Student: A tryptophan sits among helices rich in leucine on this target, an ETS domain-containing protein from Latimeria chalumnae, and the binder is a nanobody placed against that site.

Target sequence: SGPIQLWQFLLELLLDRSTQSVISWTGDGWEFKLSDPNEVAKLWGRRKNKPKMNYEKLSRGLRYYYHKNIIHKTGGKRYVYRFVCDVQSLLGKTAEELHAILDVRARDQN

Starting binder: QVQLQESGGGLVQAGGSLRLSCAASGSLDSLAFLGWYRQAPGKLRELVAAILLRVLLIYADSVKGRFTISRDNAKNTVYLQMNSLKAEDTAVYYCNARPMEDLDLYQYWGQGTQVTVSS

The two are predicted to dock like this:
């Protein structure tokens, strides 16, 4: 159990109903959108005790995940990403089951 | 690597209450999934309640409003408070955990504790 990694933190926020306004599932599998990327970065900075954290730095962390096959960027959509690691096995729920629990509806996300 | 120890099962009259405990060998914050399953004779094991990533509480429809899952991080223990018990709740209850850092499909199970609800 090492220190929390960015992808784990984002997944925590995605399961927290109180943060759905800043980060949320799009309804298409494990795809998610940072609706308020600066607030997400601020929350991440608080978790890591890094007060100068911002979205530019957070997004570099996300790009690190692309070749590690943890998170990929959804092309053509700003602030939209997708977990490509095995979240289903980690949480014991399919994406569809989790969306139903969290009352997520598929919609056009920009 | 994660050890789980259940306690609190027993015989109780219908309408009564029990509280199950599951002590984990390490920090609950290292677990992506921590919760309870149950299995009655001749039935498939079913999810009862769980805490996902420390933030999301989920319940089976059959127990919503009657059962409450909670945790005590200082004691590394998760609880299942079972109120308004029914004969249908009779089963062996198992604690289950899935580590956050391990994307392998391993799950860790406790030994189980029997809950018997009599009329």
């Amino acid at each position: 159990s090492g220190p929390i990694q960015l992808w784990q933190f984002l997944l925590e926020l995605l399961l927290d109903r109180s943060t759905q306004s800043v980060i949320s599932w799009t309804g298409d599998g494990w795809e998610f959108k940072l609706s308020d990327p600066n607030e997400v970065a601020k929350l991440w900075g608080r978790r890591k005790n890094k007060p100068k954290m911002n979205y530019e730095k957070l997004s570099r962390g996300l790009r690190y995940y692309y070749h590690k096959n943890i998170i990929h960027k959804t092309g053509g959509k700003r602030y939209v990403y997708r977990f490509v690691c095995d979240v289903q096995s980690l949480l014991g729920k399919t994406a569809e089951e989790l969306h139903a629990i969290l009352d997520v509806r598929a919609r056009d996300q920009n | 690597q994660v050890q789980l120890q259940e306690s609190g099962g027993g015989l109780v009259q219908a309408g009564g209450s029990l509280r199950l405990s599951c002590a984990a060998s390490g920090s609950l914050d290292s677990l992506a999934f921590l919760g309870w399953y149950r299995q009655a004779p001749g039935k498939l094991r079913e999810l009862v309640a769980a805490i996902l990533l420390r933030v999301l509480l989920i319940y089976a429809d059959s127990v919503k409003g009657r059962f409450t899952i909670s945790r005590d991080n200082a004691k590394n223990t998760v609880y299942l408070q079972m109120n308004s018990l029914k004969a249908e709740d009779t089963a062996v209850y198992y604690c289950n955990a899935r580590p956050m850092e391990d994307l392998d499909l391993y799950q860790y199970w406790g030994q189980g504790t029997q809950v018997t609800v009599s009329s």

How should I read the comparisons?

Tutor: All structures and binding effects here are computed predictions, and none is an experimental measurement. Each mutant is compared with the baseline, the best design so far. Numbering runs sequentially along each chain and follows no antibody scheme.

Student: In the binder's CDR3, Arg98 grazes target residues Ser89 to Gly92, Leu103 rests on target Trp7 and Cys85, and Leu105 meets target Ser89. Explain what Arg98 to Ser, Leu103 to Met and Leu105 to Gln do together.

Tutor: They greatly impair predicted binding, and the mutant has no reliable placement on the target. Losing nonpolar contact may contribute, but no single change can be blamed.

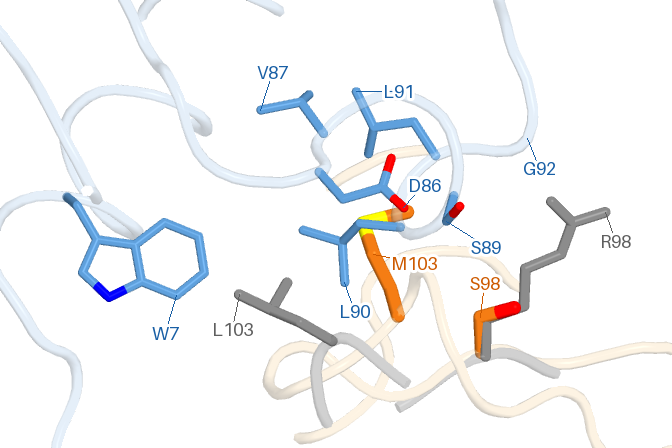
Leu103 to Met and Arg98 to Ser overlaid on the earlier pose, with old side chains in gray, new ones in orange and target residues, including Trp7 and Leu90, in blue. Throughout, dashed lines are the polar contacts of just the one model drawn; only those that persist from model to model count as bonds in the text.

Student: Binder Ala32, in CDR1, lies against target Leu90. Verdict on Ala32 to Ile?

Tutor: Detrimental, by prediction, and the binding geometry becomes uncertain. The space beside Leu90 probably cannot take a larger, branched side chain.

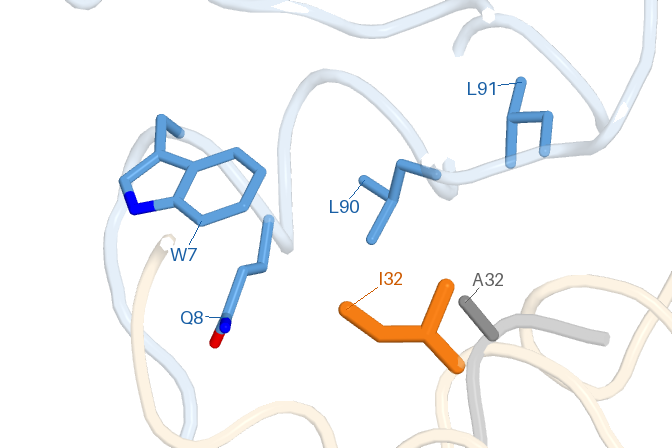
Ala32 to Ile near target Trp7, Gln8, Leu90 and Leu91.

Student: Binder Val55, in CDR2, touches target Leu15 and Asp16. Can you tell me whether Val55 to Asn damages the interface?

Tutor: Yes, predicted binding suffers badly, and no dependable pose emerges. A polar amide is presumably a poor substitute for valine as cover for Leu15.

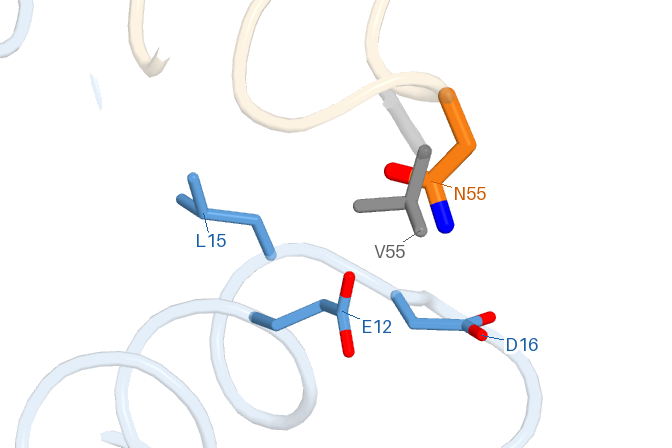
Val55 to Asn beside target Glu12, Leu15 and Asp16.

Student: Binder Ile58, in CDR2, contacts target Lys93 and Ile101, while binder Glu101, in CDR3, hydrogen-bonds to the backbone of target Ser1 and Gly2. Arg98 still skims the stretch around Leu90. Would Ile58 to Val, Arg98 to Thr and Glu101 to Asp make binding weaker or stronger?

Tutor: Much weaker, the prediction says, with no trustworthy pose. All three side chains get shorter, so lost reach is plausible, though their effects cannot be separated here.

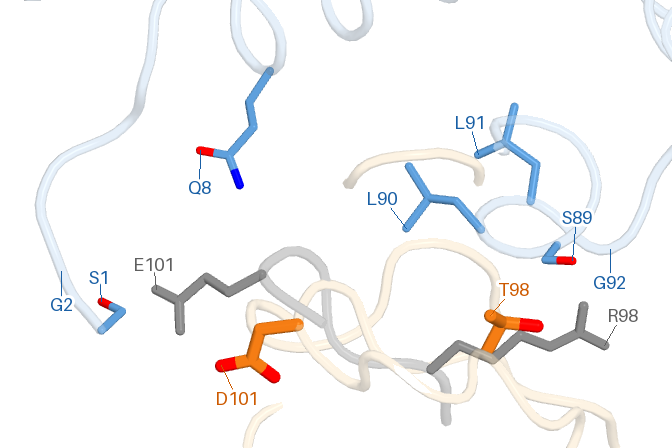
Arg98 to Thr and Glu101 to Asp, with target Ser1, Gly2 and Ser89 to Gly92.

Student: Binder Ser30, in CDR1, brushes target Ser1, and Met100, in CDR3, leans on target Gln8. Does changing both to His, with Arg98 to Tyr beside target Leu90, favor binding or disfavor it?

Tutor: It strongly disfavors modelled binding, and the new contacts cannot be read with confidence. The added rings may crowd the interface, or the arginine may be missed, since every mutant replacing it so far fares badly.

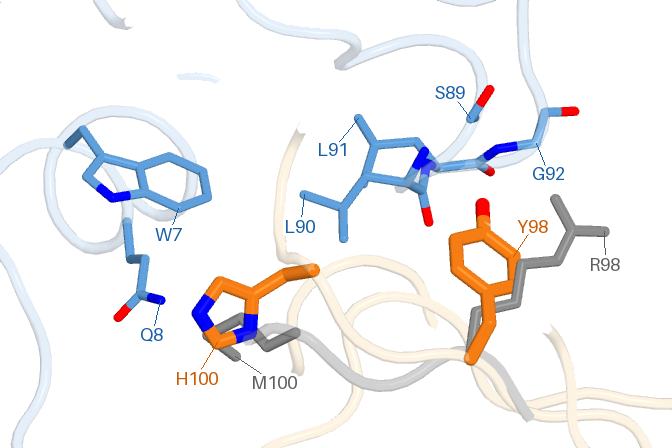
Arg98 to Tyr and Met100 to His overlaid on the earlier pose, near target Trp7, Gln8 and Leu90.

Student: Determine whether binding rises after Glu101 to Thr alone, which replaces the binder's link to the backbone of target Ser1 and Gly2.

Tutor: No, predicted binding stays about flat, so the starting design remains the baseline. Thr101 only grazes target Trp7 and Gln8, while binder Leu105 gains contact with target Leu90. The lost hydrogen bonds seem to be worth little, perhaps because a chain end is mobile and exposed to water.

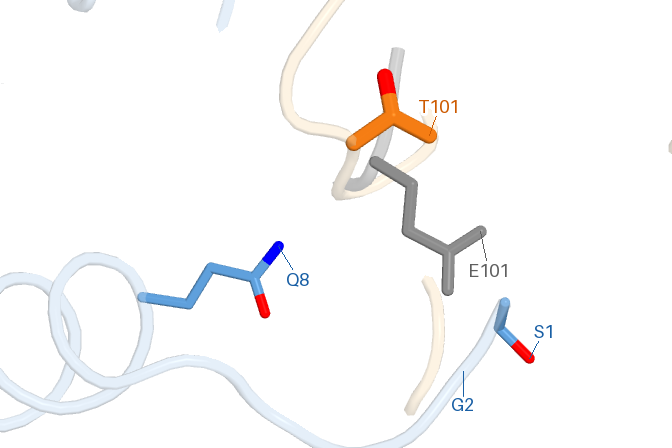
Glu101 to Thr near target Ser1, Gly2 and Gln8.

Student: Binder Leu56, in CDR2, nestles among target Leu15, Ile101 and Leu102. Explain what Leu56 to Tyr does.

Tutor: It severely impairs predicted binding, leaving no convincing pose. This nonpolar cluster may lack room for a ring and a partner for its hydroxyl.

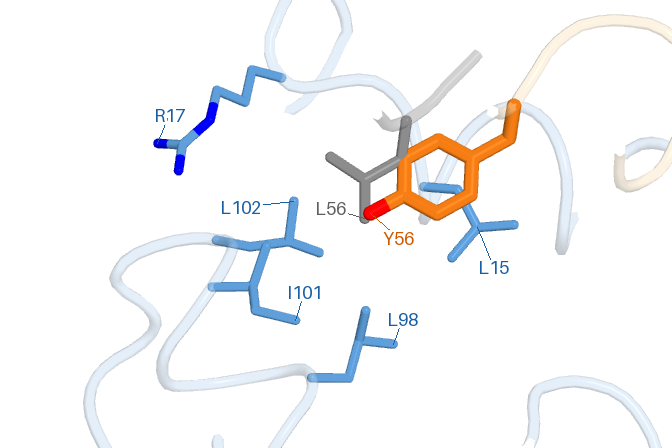
Leu56 to Tyr among target Leu15, Ile101 and Leu102.

Student: Binder Phe33, in CDR1, lightly touches target Leu90 and Leu91. Verdict on Phe33 to Leu, combined with Leu56 to Phe in that cluster and Glu101 to Gln by the target's chain end?

Tutor: Highly detrimental in the prediction, with the placement unresolved. Another ring at position 56 makes bulk a suspect even without a hydroxyl, but the other changes could contribute.

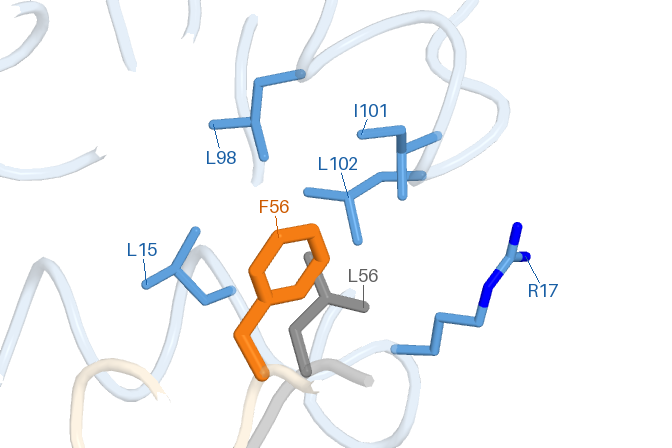
Leu56 to Phe with target Leu15, Leu98, Ile101 and Leu102.

Student: Can you tell me whether Ile58 to Val by itself damages the interface at target Lys93 and Ile101?

Tutor: No, it is predicted to benefit binding, and Val58 enters the baseline. It keeps both contacts, and binder Met100 gains a backbone hydrogen bond to target Gln8. The smaller side chain may let the binder settle differently. This also suggests that the earlier loss involving Val58 owes more to the accompanying changes.

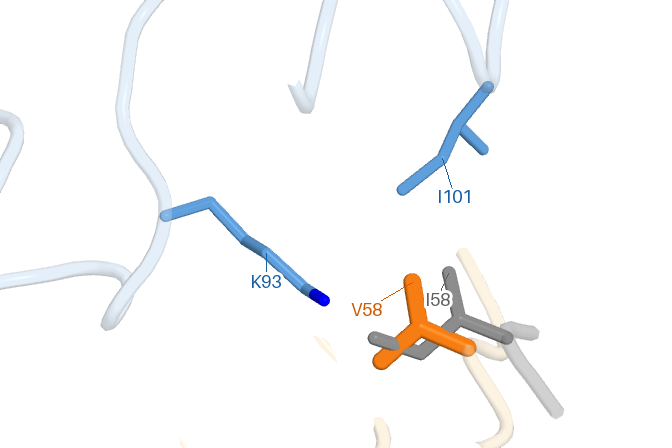
Ile58 to Val beside target Lys93 and Ile101.

Student: Binder Leu31, in CDR1, has no lasting target contact. Leu53, in CDR2, lies on target Leu11, Glu12, Leu15 and Leu91, and Met100 holds Gln8. Would Leu31 to Phe, Leu53 to Met and Met100 to Leu make binding weaker or stronger?

Tutor: Much stronger, by prediction, and all three carry forward. Met53 keeps the old neighbors and also reaches Gln8. Leu100 touches Gln8 without the hydrogen bond, and Phe31 finds no consistent partner. Binder Leu52 gains target Leu91, while Glu101 lets go of Ser1. Flexible methionine may follow the helix surface better, but the credit belongs to the group.

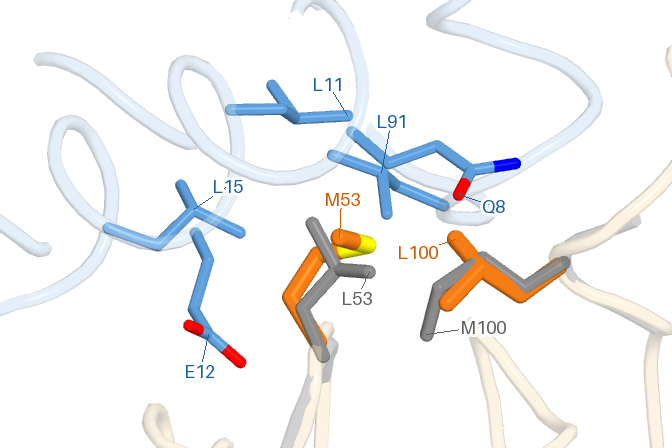
Leu53 to Met and Met100 to Leu, with target Gln8, Leu11, Glu12, Leu15 and Leu91.

Student: Binder Leu56 sits in its cluster, Leu100 on target Gln8, and Leu103 on target Trp7 and Cys85. Do Leu56 to Ile, Leu100 to Phe and Leu103 to Ile favor binding or disfavor it?

Tutor: They heavily disfavor computed binding, and no pose is credible. Every replacement is still hydrophobic, so shape probably matters at one or more of these positions.

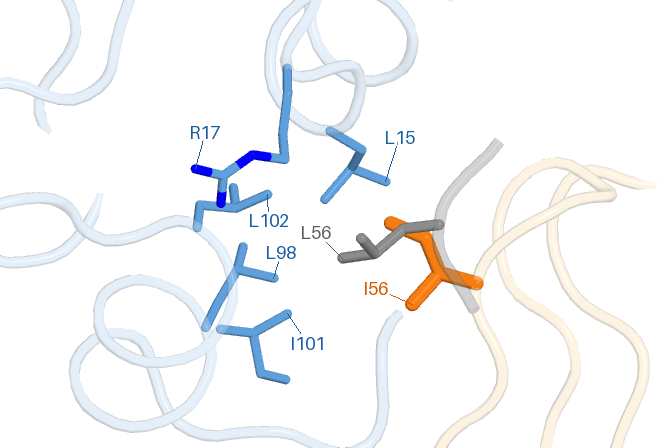
Leu56 to Ile near target Leu15, Ile101 and Leu102.

Student: Binder Pro99, in CDR3, just reaches target Leu90. Determine whether binding rises after Pro99 to Ala.

Tutor: Yes, predicted binding rises, and Ala99 joins the baseline. Its own contact stays marginal, but binder Leu100 moves from Gln8 to target Trp7 and Leu90, while Leu103 leaves Trp7 and Cys85. Removing proline's backbone constraint probably lets the loop seat Leu100 on a more hydrophobic surface.

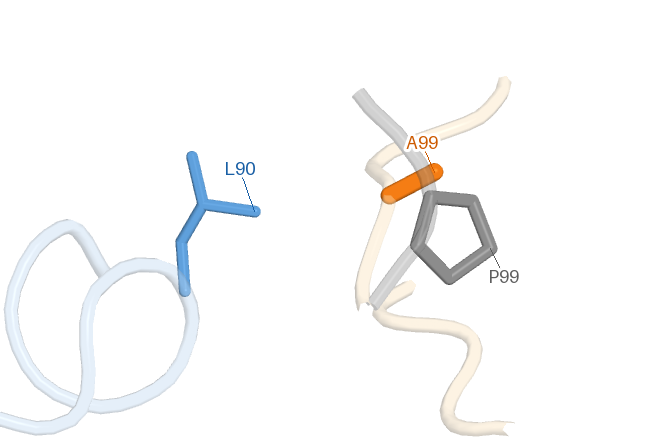
Pro99 to Ala beside target Leu90.

Student: Binder Ser30 now rests on target Ser1, Leu52 in CDR2 covers target Leu91, and Ala99 grazes Leu90. Explain what Ser30 to Thr, Leu52 to Ser and Ala99 to Val do.

Tutor: They sharply impair expected binding, and the pose is uncertain. Serine would cover Leu91 poorly, and valine might strain CDR3, though neither effect is isolated.

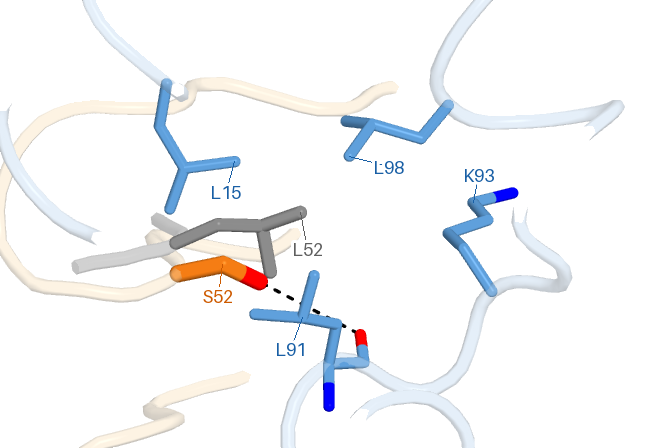
Leu52 to Ser with target Leu15, Leu91, Lys93 and Leu98.

Student: Verdict on binder Leu56 to Ile alone, against target Leu15, Ile101 and Leu102?

Tutor: Very detrimental, as modelled. Ile56 keeps the same partners, and binder Leu100 and Leu103 even gain target Cys85, so the contacts do not explain the loss. Branching nearer the backbone may spoil the fit or the loop's shape.

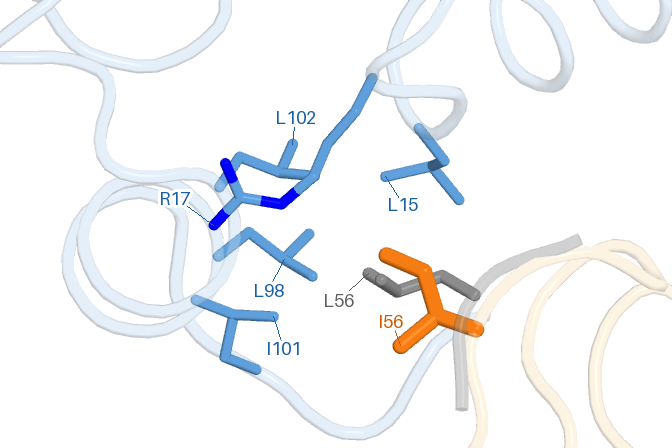
Leu56 to Ile among target Leu15, Arg17, Leu98, Ile101 and Leu102.

Student: Binder Leu103 now lies against target Ile70. Can you tell me whether Leu103 to Gln damages the interface?

Tutor: No, binding is predicted to hold, and the baseline keeps leucine. Gln103 hydrogen-bonds to the backbone of target Lys68 and Asn69 and rests against Asn69, while binder Leu100 gains Cys85. Polar contacts appear to replace a nonpolar one at roughly even value.

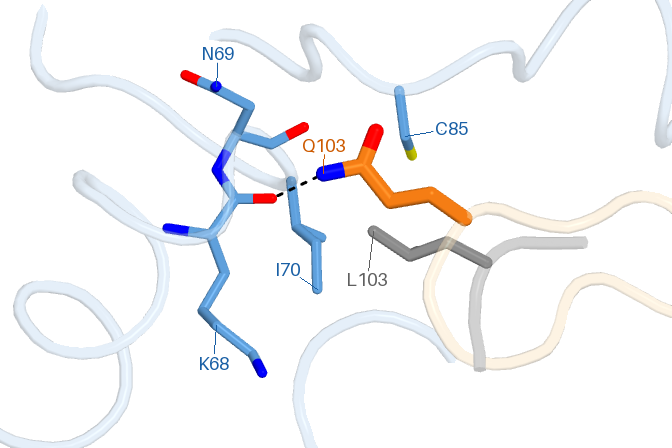
Leu103 to Gln with target Lys68, Asn69, Ile70 and Cys85.

Student: On this baseline, where binder Leu56 still meets target Leu15, Ile101 and Leu102, would the Leu56 to Tyr mutant bind weaker or stronger?

Tutor: Far weaker, according to the prediction. Tyr56 retains only Ile101, and neighboring Val55 loses target Asp16. New contacts from binder Leu100 to Cys85 and Leu103 to Asn69 do not compensate. The ring probably pushes this part of CDR2 out of its seat.

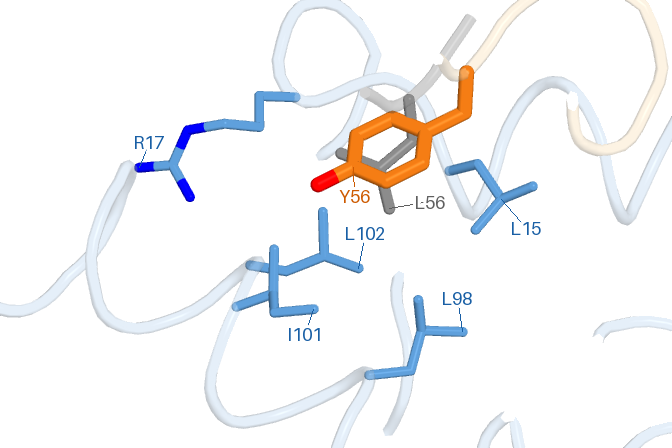
Leu56 to Tyr with target Leu15, Arg17, Leu98, Ile101 and Leu102.

Student: Binder Leu105 touches target Ser89 and Leu90. Does Leu105 to Ile favor binding or disfavor it?

Tutor: Neither, it seems from the prediction, so Leu105 stays. Isoleucine keeps both contacts, and binder Leu103 picks up target Asn69. This spot appears much less selective about branching than position 56.

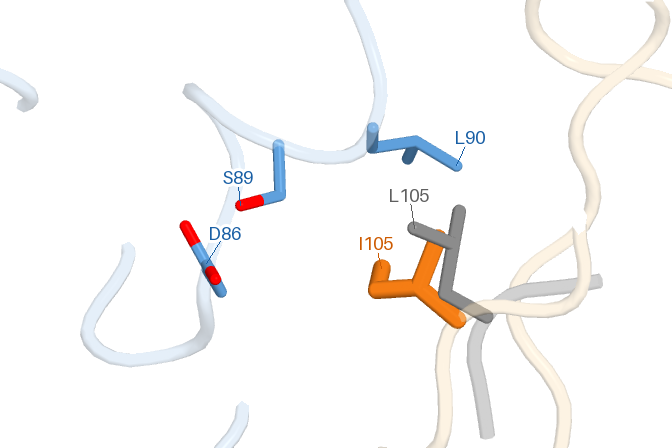
Leu105 to Ile near target Asp86, Ser89 and Leu90.

Student: Binder Ala32 contacts target Leu90, and Met53 spans target Gln8, Leu11, Glu12, Leu15 and Leu91. Asp104, in CDR3, has no regular target partner. Determine whether binding rises after Ala32 to Gly, Met53 to Gln and Asp104 to Val.

Tutor: Yes, computed binding rises, and this mutant becomes the baseline. Gln53 hydrogen-bonds to the backbone of Gln8 and stays against Leu11 and Glu12. Gly32 only brushes Leu90 and Leu91, and Val104 makes no lasting contact. Binder Leu100 adds target Cys85 and Asp86, Leu103 adds Asn69, and Val58 loses Lys93. The hydrogen bond or the extra room at position 32 may help, but no change is tested alone.

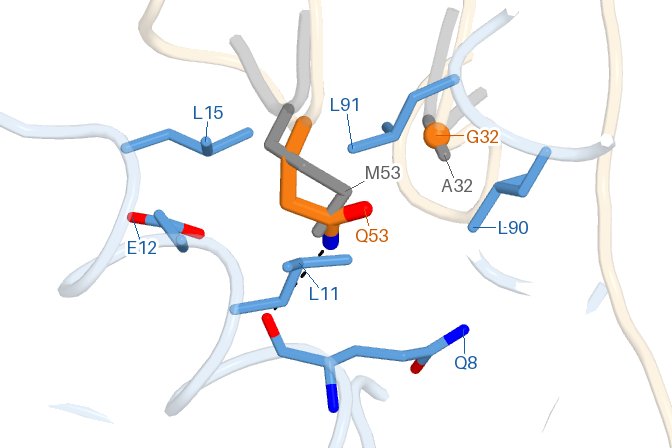
Met53 to Gln and Ala32 to Gly, with target Gln8, Leu11, Glu12, Leu90 and Leu91.

Student: Which design comes out best overall?

Tutor: That one, predicted to bind far better than the start and with a confidently modelled interface. It carries Phe31, Gly32, Gln53, Val58, Ala99, Leu100 and Val104.

Its sequence is: QVQLQESGGGLVQAGGSLRLSCAASGSLDSFGFLGWYRQAPGKLRELVAAILQRVLLVYADSVKGRFTISRDNAKNTVYLQMNSLKAEDTAVYYCNARALEDLVLYQYWGQGTQVTVSS

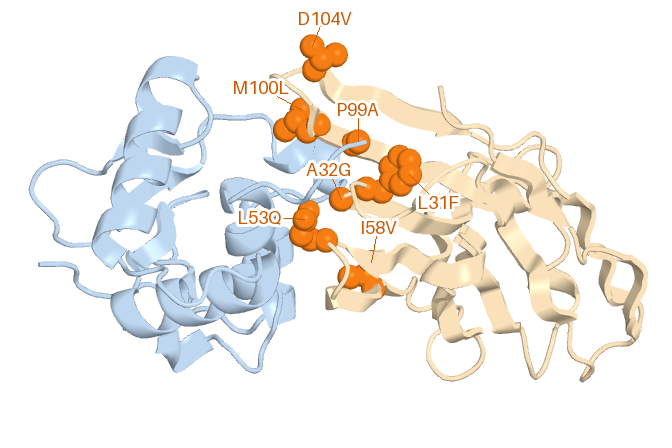
The whole final complex, with the target in pale blue, the binder in pale orange and side chains that differ from the start as orange spheres.

Student: What does this target want from a binder?

Tutor: The predictions favor closely fitted aliphatic side chains in CDR2: Leu56 against target Leu15, Ile101 and Leu102, Val55 over target Leu15, and probably Leu52 on target Leu91, which binder Phe33 also covers. Beside them, Gln53 bonds to the target backbone, though methionine is accommodated too. Binder Arg54 forms a salt bridge with target Glu12 despite the nearby positive charge of target Arg47, but its value is untested.

In CDR3, they favor alanine over proline at 99, with Leu100 seated on target Trp7, Cys85, Asp86 and Leu90. Binder Arg98, which bonds to the backbone of target Ser89, seems worth keeping, although it is only ever replaced alongside other changes. Valine is preferred to isoleucine at binder position 58, and a small residue suits 32, while threonine at 101, glutamine at 103 and isoleucine at 105 make little difference.

The changes to avoid are a bulky residue at 32, a polar amide at 55, and a ring or even isoleucine at 56. In that cluster, the predictions favor leucine's particular shape as well as its hydrophobicity.